# Binder edits at the surface of Pontibacter acylphosphatase

The target is acylphosphatase from Pontibacter.

Target sequence: MENKDKKRVAMRIHGRVQGVFFRASTQGKALELGLYGFVQNEPDGTVYLEAEGKPEALKELEKWAHQGPDRARVEKVEVEEKEGLAGFERFEQRR

Starting minibinder: MSQEEIIEEVISELEGAESLEEMFNILHEFYEKTFDEVEKAEGEEKERLFELLEIIYKAAHSKNKREAINELKRKFEEMEKKYEEQ

A model of the two together, with the target as the first chain:
């Protein structure tokens, strides 16, 4: 029953979001919400993440991502629901 | 660069910091350097480096450089004792 409610989303976060511990903060928040996935810095200056779990938790992560950690200045969060589950077993920080 | 070398160097640079912003930037720079070492490491060394990342991240929440330095020293010592007991 609950498995069919799980979703995977990708988010690309724009703004002053690198150099501010965004990846570490995202990992902490995702684990609080019971979400697994990964987060990484992109060469274009954005932060990219994928997370999977319950839709309610994913919406809370998205809400948080619009603020980010204290020193971040988030300008835009692009969200895309991905097809299928990747089966992440932890939430990783990636390069 | 070994974990002890990383901690000694970050503390040395923090001693010279003159503002909270400089302290934060130093800690973030060493976080990135440690992350590079995580990517190269395997096994227990990688686990230790992940703990070091967390130590540096937590120190960045300090209200001044003395608190950051003390936190780094205290947590690194705790980490070293943890691995000695194995």
């Amino acid at each position: 029953m609950e498995n069919k409610d799980k979703k995977r989303v990708a988010m690309r976060i724009h703004g002053r979001v690198q150099g501010v511990f965004f990846r570490a903060s995202t990992q902490g928040k995702a684990l609080e919400l019971g979400l697994y996935g990964f987060v990484q810095n992109e060469p274009d200056g954005t932060v990219y993440l994928e997370a999977e779990g319950k839709p309610e938790a994913l919406k809370e992560l998205e809400k948080w991502a619009h603020q980010g950690p204290d020193r971040a200045r988030v300008e835009k969060v692009e969200v895309e629901e991905k097809e299928g589950l990747a089966g992440f077993e932890r939430f990783e920080q990636r390069r | 660069m070994s974990q002890e070398e990383i901690i000694e160097e970050v503390i040395s640079e923090l001693e010279g910091a003159e503002s909270l912003e400089e302290m934060f930037n130093i800690l973030h720079e060493f976080y990135e350097k440690t992350f590079d070492e995580v990517e190269k490491a395997e096994g227990e060394e990688k686990e230790r480096l992940f703990e070091l990342l967390e130590i540096i991240y937590k120190a960045a929440h300090s209200k001044n450089k003395r608190e950051a330095i003390n936190e780094l020293k205290r947590k690194f010592e705790e980490m070293e004792k943890k691995y000695e007991e194995q």

All complexes described here are models, and the binding outcomes are predicted from them rather than measured.

## Helix 2 and the target's arginines

What happens when E32W and F35N are made in the starting design, the first parent? Binder Glu32 forms salt bridges with target Arg23 and Arg95, while binder Phe35 rests against target Gln93, Arg94 and Arg95. The mutant is strongly disfavored by the calculation. No reliable bound arrangement emerges, perhaps because charge pairing and a nonpolar surface disappear together.

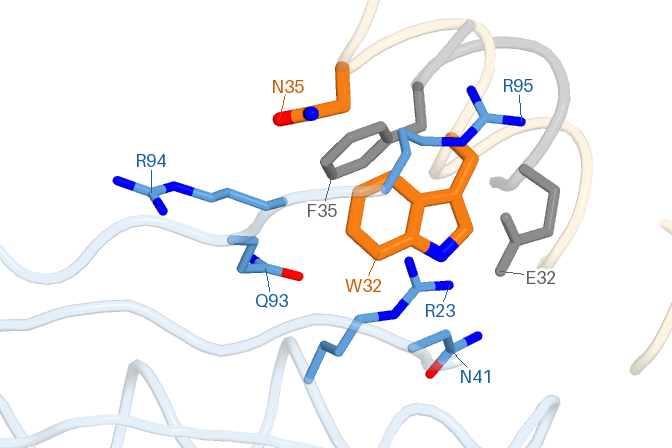
E32W and F35N, with old side chains in gray, new ones in orange, and target residues including Arg23, Gln93 and Arg95 in blue. Only one of the repeated predictions is pictured each time, with dashes for its possible hydrogen bonds; only those that persist from model to model count as bonds in the text.

How does the pair Y31L and E32L fare? Binder Tyr31 lies against target Phe21 and Ala24 and hydrogen-bonds to Gln93, next to the salt bridges of binder Glu32. The calculation heavily disfavors this mutant and cannot place it with confidence. Leucine offers neither a hydroxyl nor a charge, so either loss could matter.

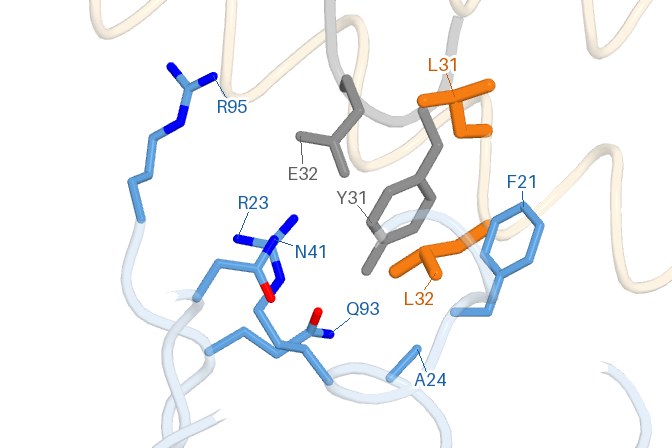
Y31L and E32L near target Phe21, Arg23, Ala24, Gln93 and Arg95.

What follows from E32Y and D36Y? Both binder acids pair with target Arg95, and Glu32 also reaches target Arg23. This mutant is disfavored by a wide margin. Its position on the target is uncertain, plausibly because neutral rings cannot complement the positive arginines as carboxylates do.

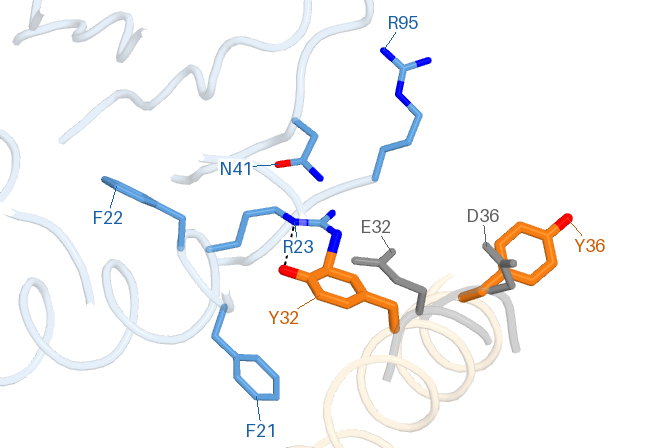
E32Y and D36Y with target Phe21, Arg23 and Arg95.

How do F24W and F35Q compare with the parent? Binder Phe24 nestles against target Val20, Phe21 and Arg71, while binder Phe35 covers the target's tail, Gln93 to Arg95. The pair is strongly disfavored, and no dependable complex results. Tryptophan may crowd its site, or glutamine may be too polar to replace a phenyl ring.

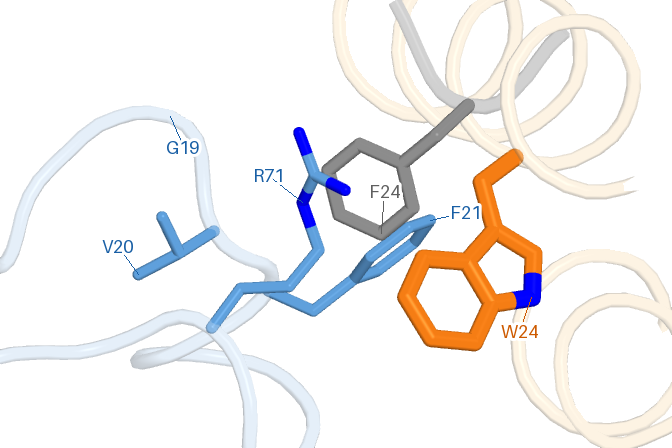
F24W among target Gly19, Val20, Phe21 and Arg71.

What if F35Y and A60T each add a hydroxyl? Binder Phe35 meets the target's tail, and binder Ala60, on helix 3, touches target Phe21. The calculation disfavors the mutant, though less severely than the preceding ones. Its placement is unresolved, but extra bulk and polarity at either contact could be responsible.

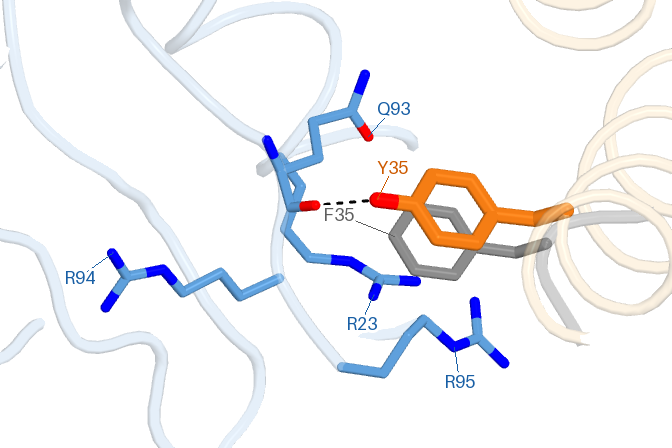
F35Y beside target Arg23, Gln93, Arg94 and Arg95.

## The Phe21 loop and its surroundings

What comes of combining E9A, H28Y, E39L and L53M? Binder His28 sits against target Gly19 and Phe21, whereas binder Glu9, Glu39 and Leu53 have no consistent target contact. The mutant is strongly favored by the calculation and becomes the parent, carrying all four edits forward.

Binder Tyr28 keeps the histidine's contacts and adds a hydrogen bond to the backbone of target Gly19. Binder Leu39 now leans on target Arg95, Met53 grazes target Gln93, and Phe35 gains contact with target Arg23, while Ala9 stays uninvolved. Tyrosine's longer reach and leucine's fit against the arginine side chain are likely contributors, although no edit is isolated.

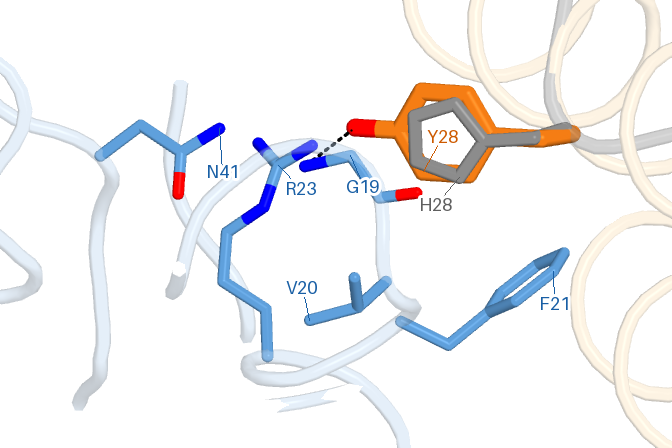
H28Y with target Gly19, Val20, Phe21 and Arg23.

How does this parent respond to Y31L and A60I? Binder Tyr31 and Ala60 both touch target Phe21, and the tyrosine also engages target Ala24 and Gln93. The calculation strongly disfavors the pair, leaving the binding geometry undefined. Removing a ring and enlarging the alanine may distort the hollow that receives target Phe21.

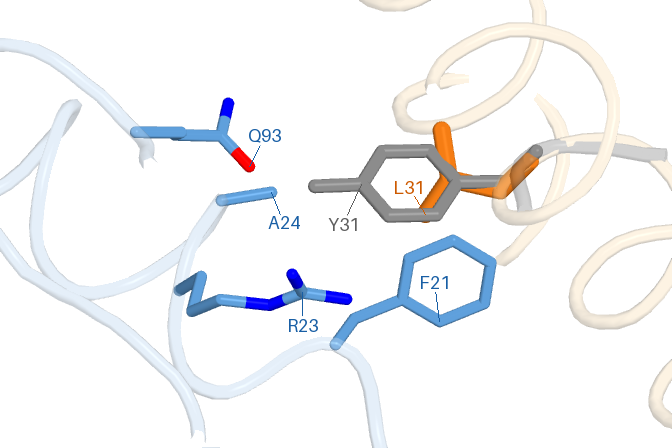
Y31L, overlaid on the parent's pose, near target Phe21, Ala24 and Gln93.

What is the effect of E21R with F35Y? Binder Glu21 only brushes target Arg71, while binder Phe35 contacts target Arg23 and the tail. The mutant is heavily disfavored. Binder Tyr35 hydrogen-bonds to the backbone of target Gln93 but retains packing only with Arg95. Binder Glu32 gains a backbone hydrogen bond with that arginine, and binder Leu39 loses contact with it. The new Arg21 still brushes target Arg71, so charge repulsion, lost packing or both may outweigh the added hydrogen bonds.

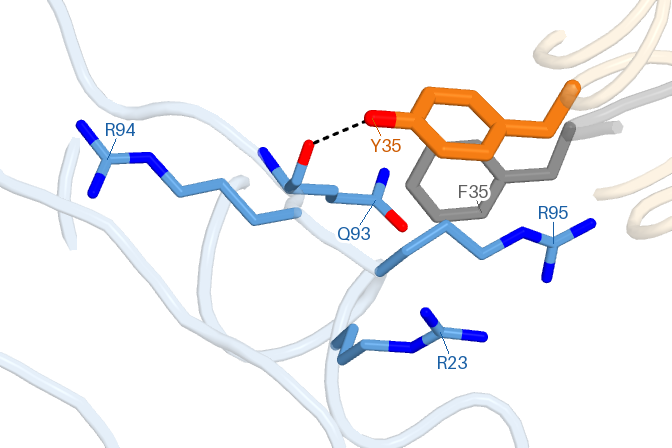
F35Y and the target's Arg23, Gln93, Arg94 and Arg95.

Where do L20Y, E21M, Y31I and Y57L lead? Binder Leu20 and Glu21 skim target Arg71. Binder Tyr31 and Tyr57 both press on target Phe21 and Ala24, hydrogen-bonding to Gln93 and Ser25 respectively. The calculation disfavors this mutant greatly and finds no trustworthy placement. Losing both rings around target Phe21 is a plausible cause.

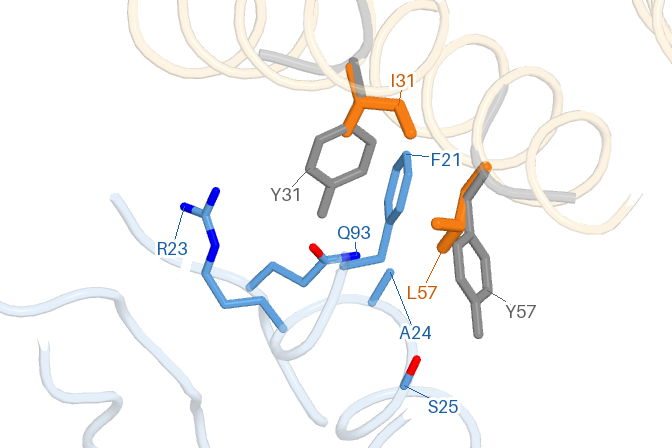
Y31I and Y57L, overlaid on the parent's pose, with target Phe21, Ala24, Ser25 and Gln93.

What do F24T and E32W do together? Binder Phe24 covers target Val20, Phe21 and Arg71, and binder Glu32 pairs with target Arg23 and Arg95. The combination is strongly disfavored, with no settled binding mode. Threonine probably covers too little of the loop, and tryptophan cannot form the salt bridges.

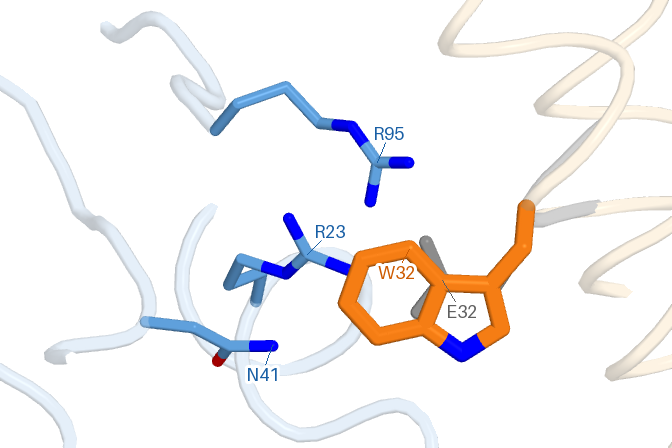
E32W, overlaid on the parent's pose, near target Arg23, Asn41 and Arg95.

How does the calculation treat F35L and Y57F? Binder Phe35 spans target Arg23 and the tail, while binder Tyr57 meets target Phe21 and Ala24 and hydrogen-bonds to Ser25. The mutant is neither favored nor disfavored to any clear degree, so the parent stays. Binder Leu35 makes only glancing contact with target Arg23, Gln93 and Arg94, and binder Phe57 lies against target Phe21, Ala24 and Ser25. Apparently the ring at position 35 and the hydroxyl at 57 are dispensable, at least together.

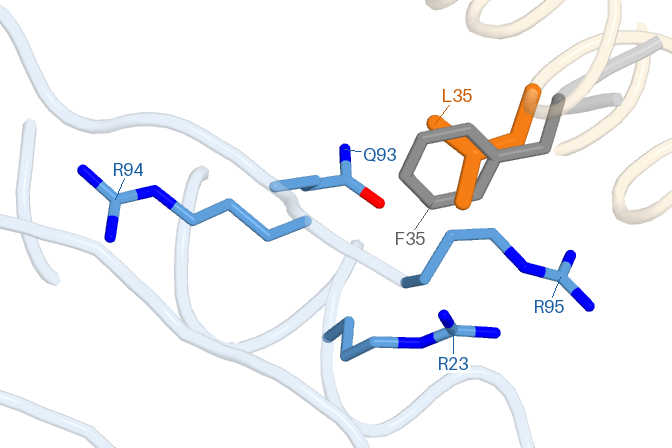
F35L alongside target Arg23, Gln93, Arg94 and Arg95.

What results from Y28V, D36S, E54D and Y57E? Binder Tyr28 and Tyr57 flank target Phe21 and hydrogen-bond to Gly19 and Ser25 respectively. Binder Asp36 pairs with target Arg95, and binder Glu54 has no lasting target partner. The mutant is strongly disfavored by the calculation. Its contacts cannot be assigned reliably, but stripping aromatic cover from target Phe21 and placing a charge beside it seem costly.

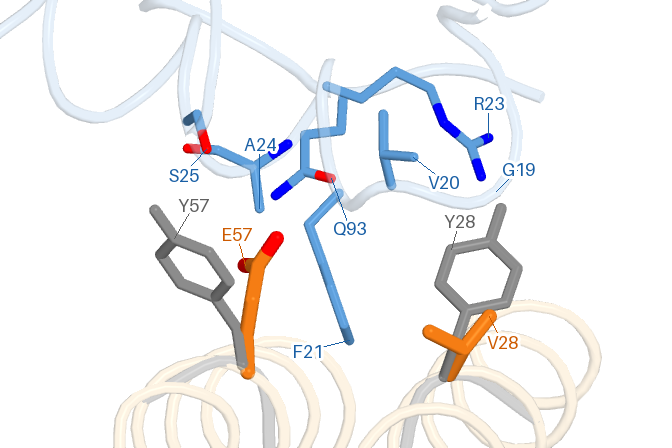
Y57E and Y28V, overlaid on the parent's pose, around target Gly19, Phe21, Ala24 and Ser25.

What about L20Y with Y28L? Binder Leu20 lightly touches target Arg71, and binder Tyr28 rests on target Gly19 and Phe21, bonding to the glycine's backbone. The calculation sharply disfavors the pair. Binder Tyr20 remains marginal, while Leu28 preserves the packing but lacks the hydrogen bond. This suggests that tyrosine's ring and hydroxyl matter at position 28, though a cost from L20Y cannot be excluded.

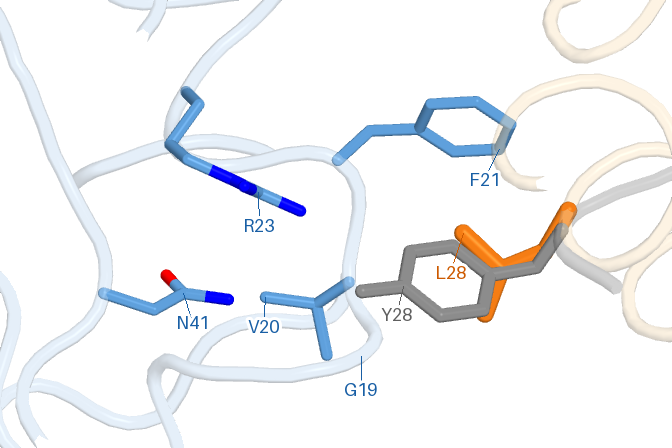
Y28L next to target Gly19, Val20, Phe21 and Arg23.

How do Y28T and L39S turn out? Binder Tyr28 engages target Gly19 and Phe21, and binder Leu39 lies along target Arg95. The mutant is heavily disfavored, and the model gives no convincing complex. These short polar side chains probably cannot reach the surfaces their predecessors cover.

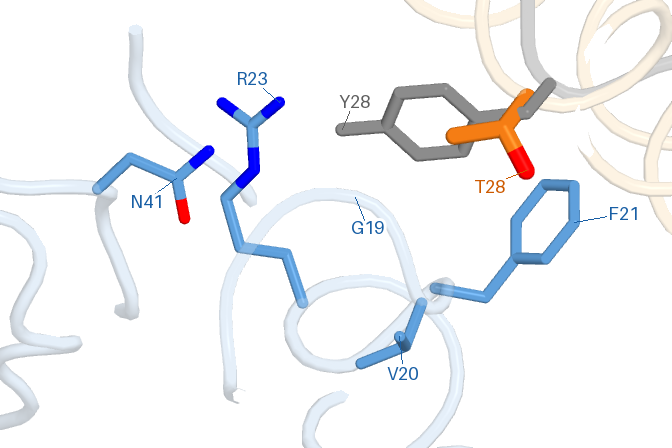
Y28T near target Gly19, Val20, Phe21 and Arg23.

## The interface rim and the aromatic center

What changes with E21D and Y57H? Binder Glu21 is just within reach of target Arg71, and binder Tyr57 contacts target Phe21, Ala24 and Ser25. The calculation favors this mutant, and both edits pass into the new parent. Binder Asp21 forms a salt bridge with target Arg71, while His57 retains both the packing and the hydrogen bond to target Ser25. The shorter acid may position its charge better, though the histidine could also contribute.

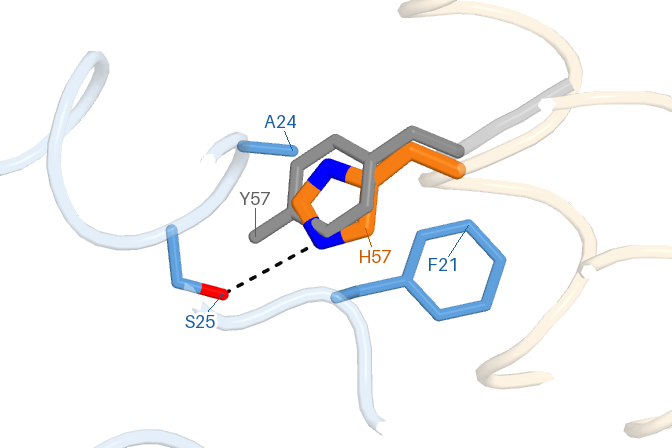
Y57H with target Phe21, Ala24 and Ser25.

What happens with Y28N, Y31Q, E32Q and F35S? In this parent, binder Tyr28 and Tyr31 border target Phe21 and hydrogen-bond to Arg23 and Gln93 respectively. Binder Glu32 and Phe35 engage target Arg23 and the tail. The mutant is disfavored by a large margin and cannot be positioned reliably. Hydrogen-bonding groups alone seem unable to replace the rings and the negative charge.

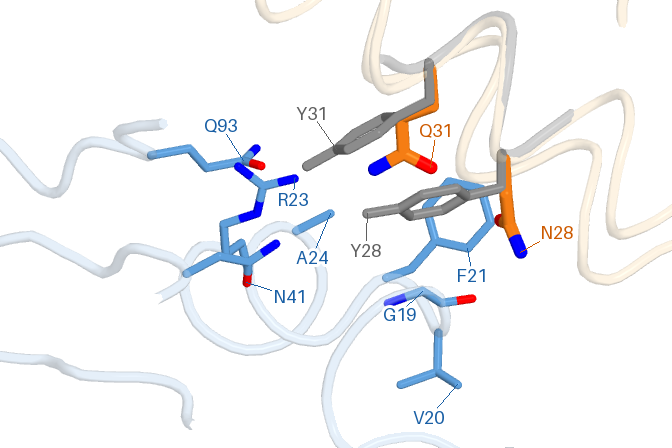
Y28N and Y31Q, overlaid on the parent's pose, beside target Gly19, Phe21, Arg23 and Gln93.

How does F35L fare when its partner is F50E? Binder Phe35 lies across target Arg23 and the tail, while binder Phe50 has no stable contact with the target. The mutant is favored by the calculation and becomes the parent, keeping both edits. Binder Glu50 forms a salt bridge with target Arg90, and binder Leu35 and Tyr31 both fit against target Gln93. Since F35L with Y57F makes little difference, the new salt bridge is the likelier explanation, but it is not tested alone.

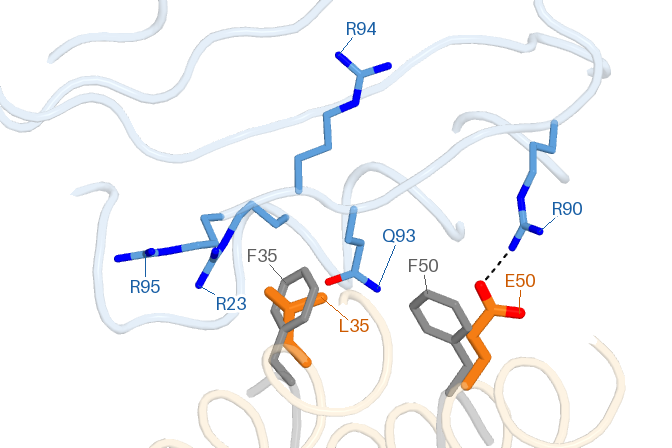
F35L and F50E with target Arg23, Arg90, Gln93 and Arg95.

What do L20V and N70E bring? Binder Leu20 grazes target Arg71, and binder Asn70, on helix 4, makes no persistent target contact. The calculation rates the mutant about level with the parent, which is retained. Binder Val20 still only grazes the arginine and Glu70 finds no target partner, suggesting that an added acid needs a positive charge within reach.

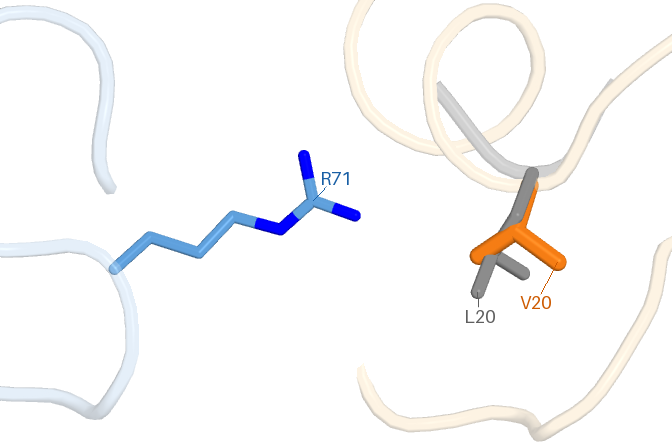
L20V beside target Arg71.

What is the outcome of L27E, Y28N, D36Y and L39R? Binder Leu27 skims target Phe21, while binder Tyr28 covers target Gly19 and Phe21 and hydrogen-bonds to Gly19 and Arg23. Binder Leu39 rests on target Arg95, which binder Asp36 now only brushes. The calculation strongly disfavors the mutant and yields no credible bound structure. Possible causes include the lost tyrosine, an acid beside target Phe21 and a positive charge facing target Arg95.

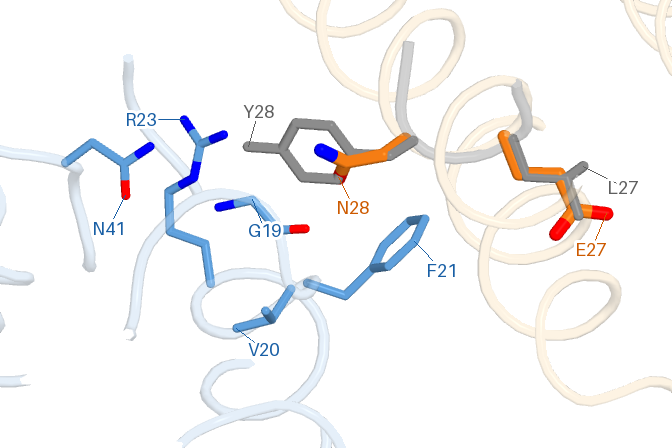
Y28N and L27E, overlaid on the parent's pose, near target Gly19, Phe21 and Arg23.

## What the target wants from a binder

The best design overall carries E9A, E21D, H28Y, F35L, E39L, F50E, L53M and Y57H. It is strongly favored over the starting design, and its interface is predicted with confidence.

Final sequence: MSQEEIIEAVISELEGAESLDEMFNILYEFYEKTLDEVLKAEGEEKERLEELMEIIHKAAHSKNKREAINELKRKFEEMEKKYEEQ

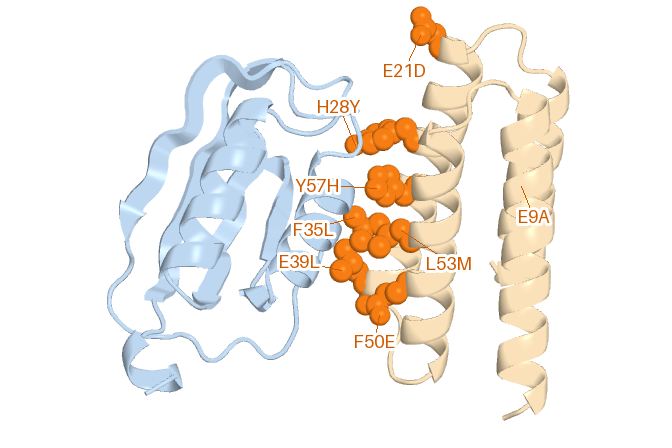
The final complex, with the target in pale blue, the binder in pale orange, and side chains that differ from the start as orange spheres.

The predictions favor an aromatic enclosure for target Phe21, built from binder Phe24, Tyr28, Tyr31 and a ring at position 57, with the small Ala60 alongside. Tyrosine at 28 and 31 adds hydrogen bonds to target Gly19, Arg23 and Gln93. Binder position 57 accepts tyrosine, phenylalanine or histidine.

Around this center, the predictions favor acids facing the target's arginines: binder Asp21 opposite Arg71, Glu32 opposite Arg23 and Glu50 opposite Arg90. Along the target's tail they favor nonpolar side chains, with leucine or phenylalanine at binder position 35 and leucine at 39.

The changes to avoid, judging by the disfavored mutants, are removing the binder's central rings, neutralizing Glu32, enlarging Ala60, making position 35 polar and setting arginine against arginine. Every mutant combines edits, so these preferences for individual positions remain inferences.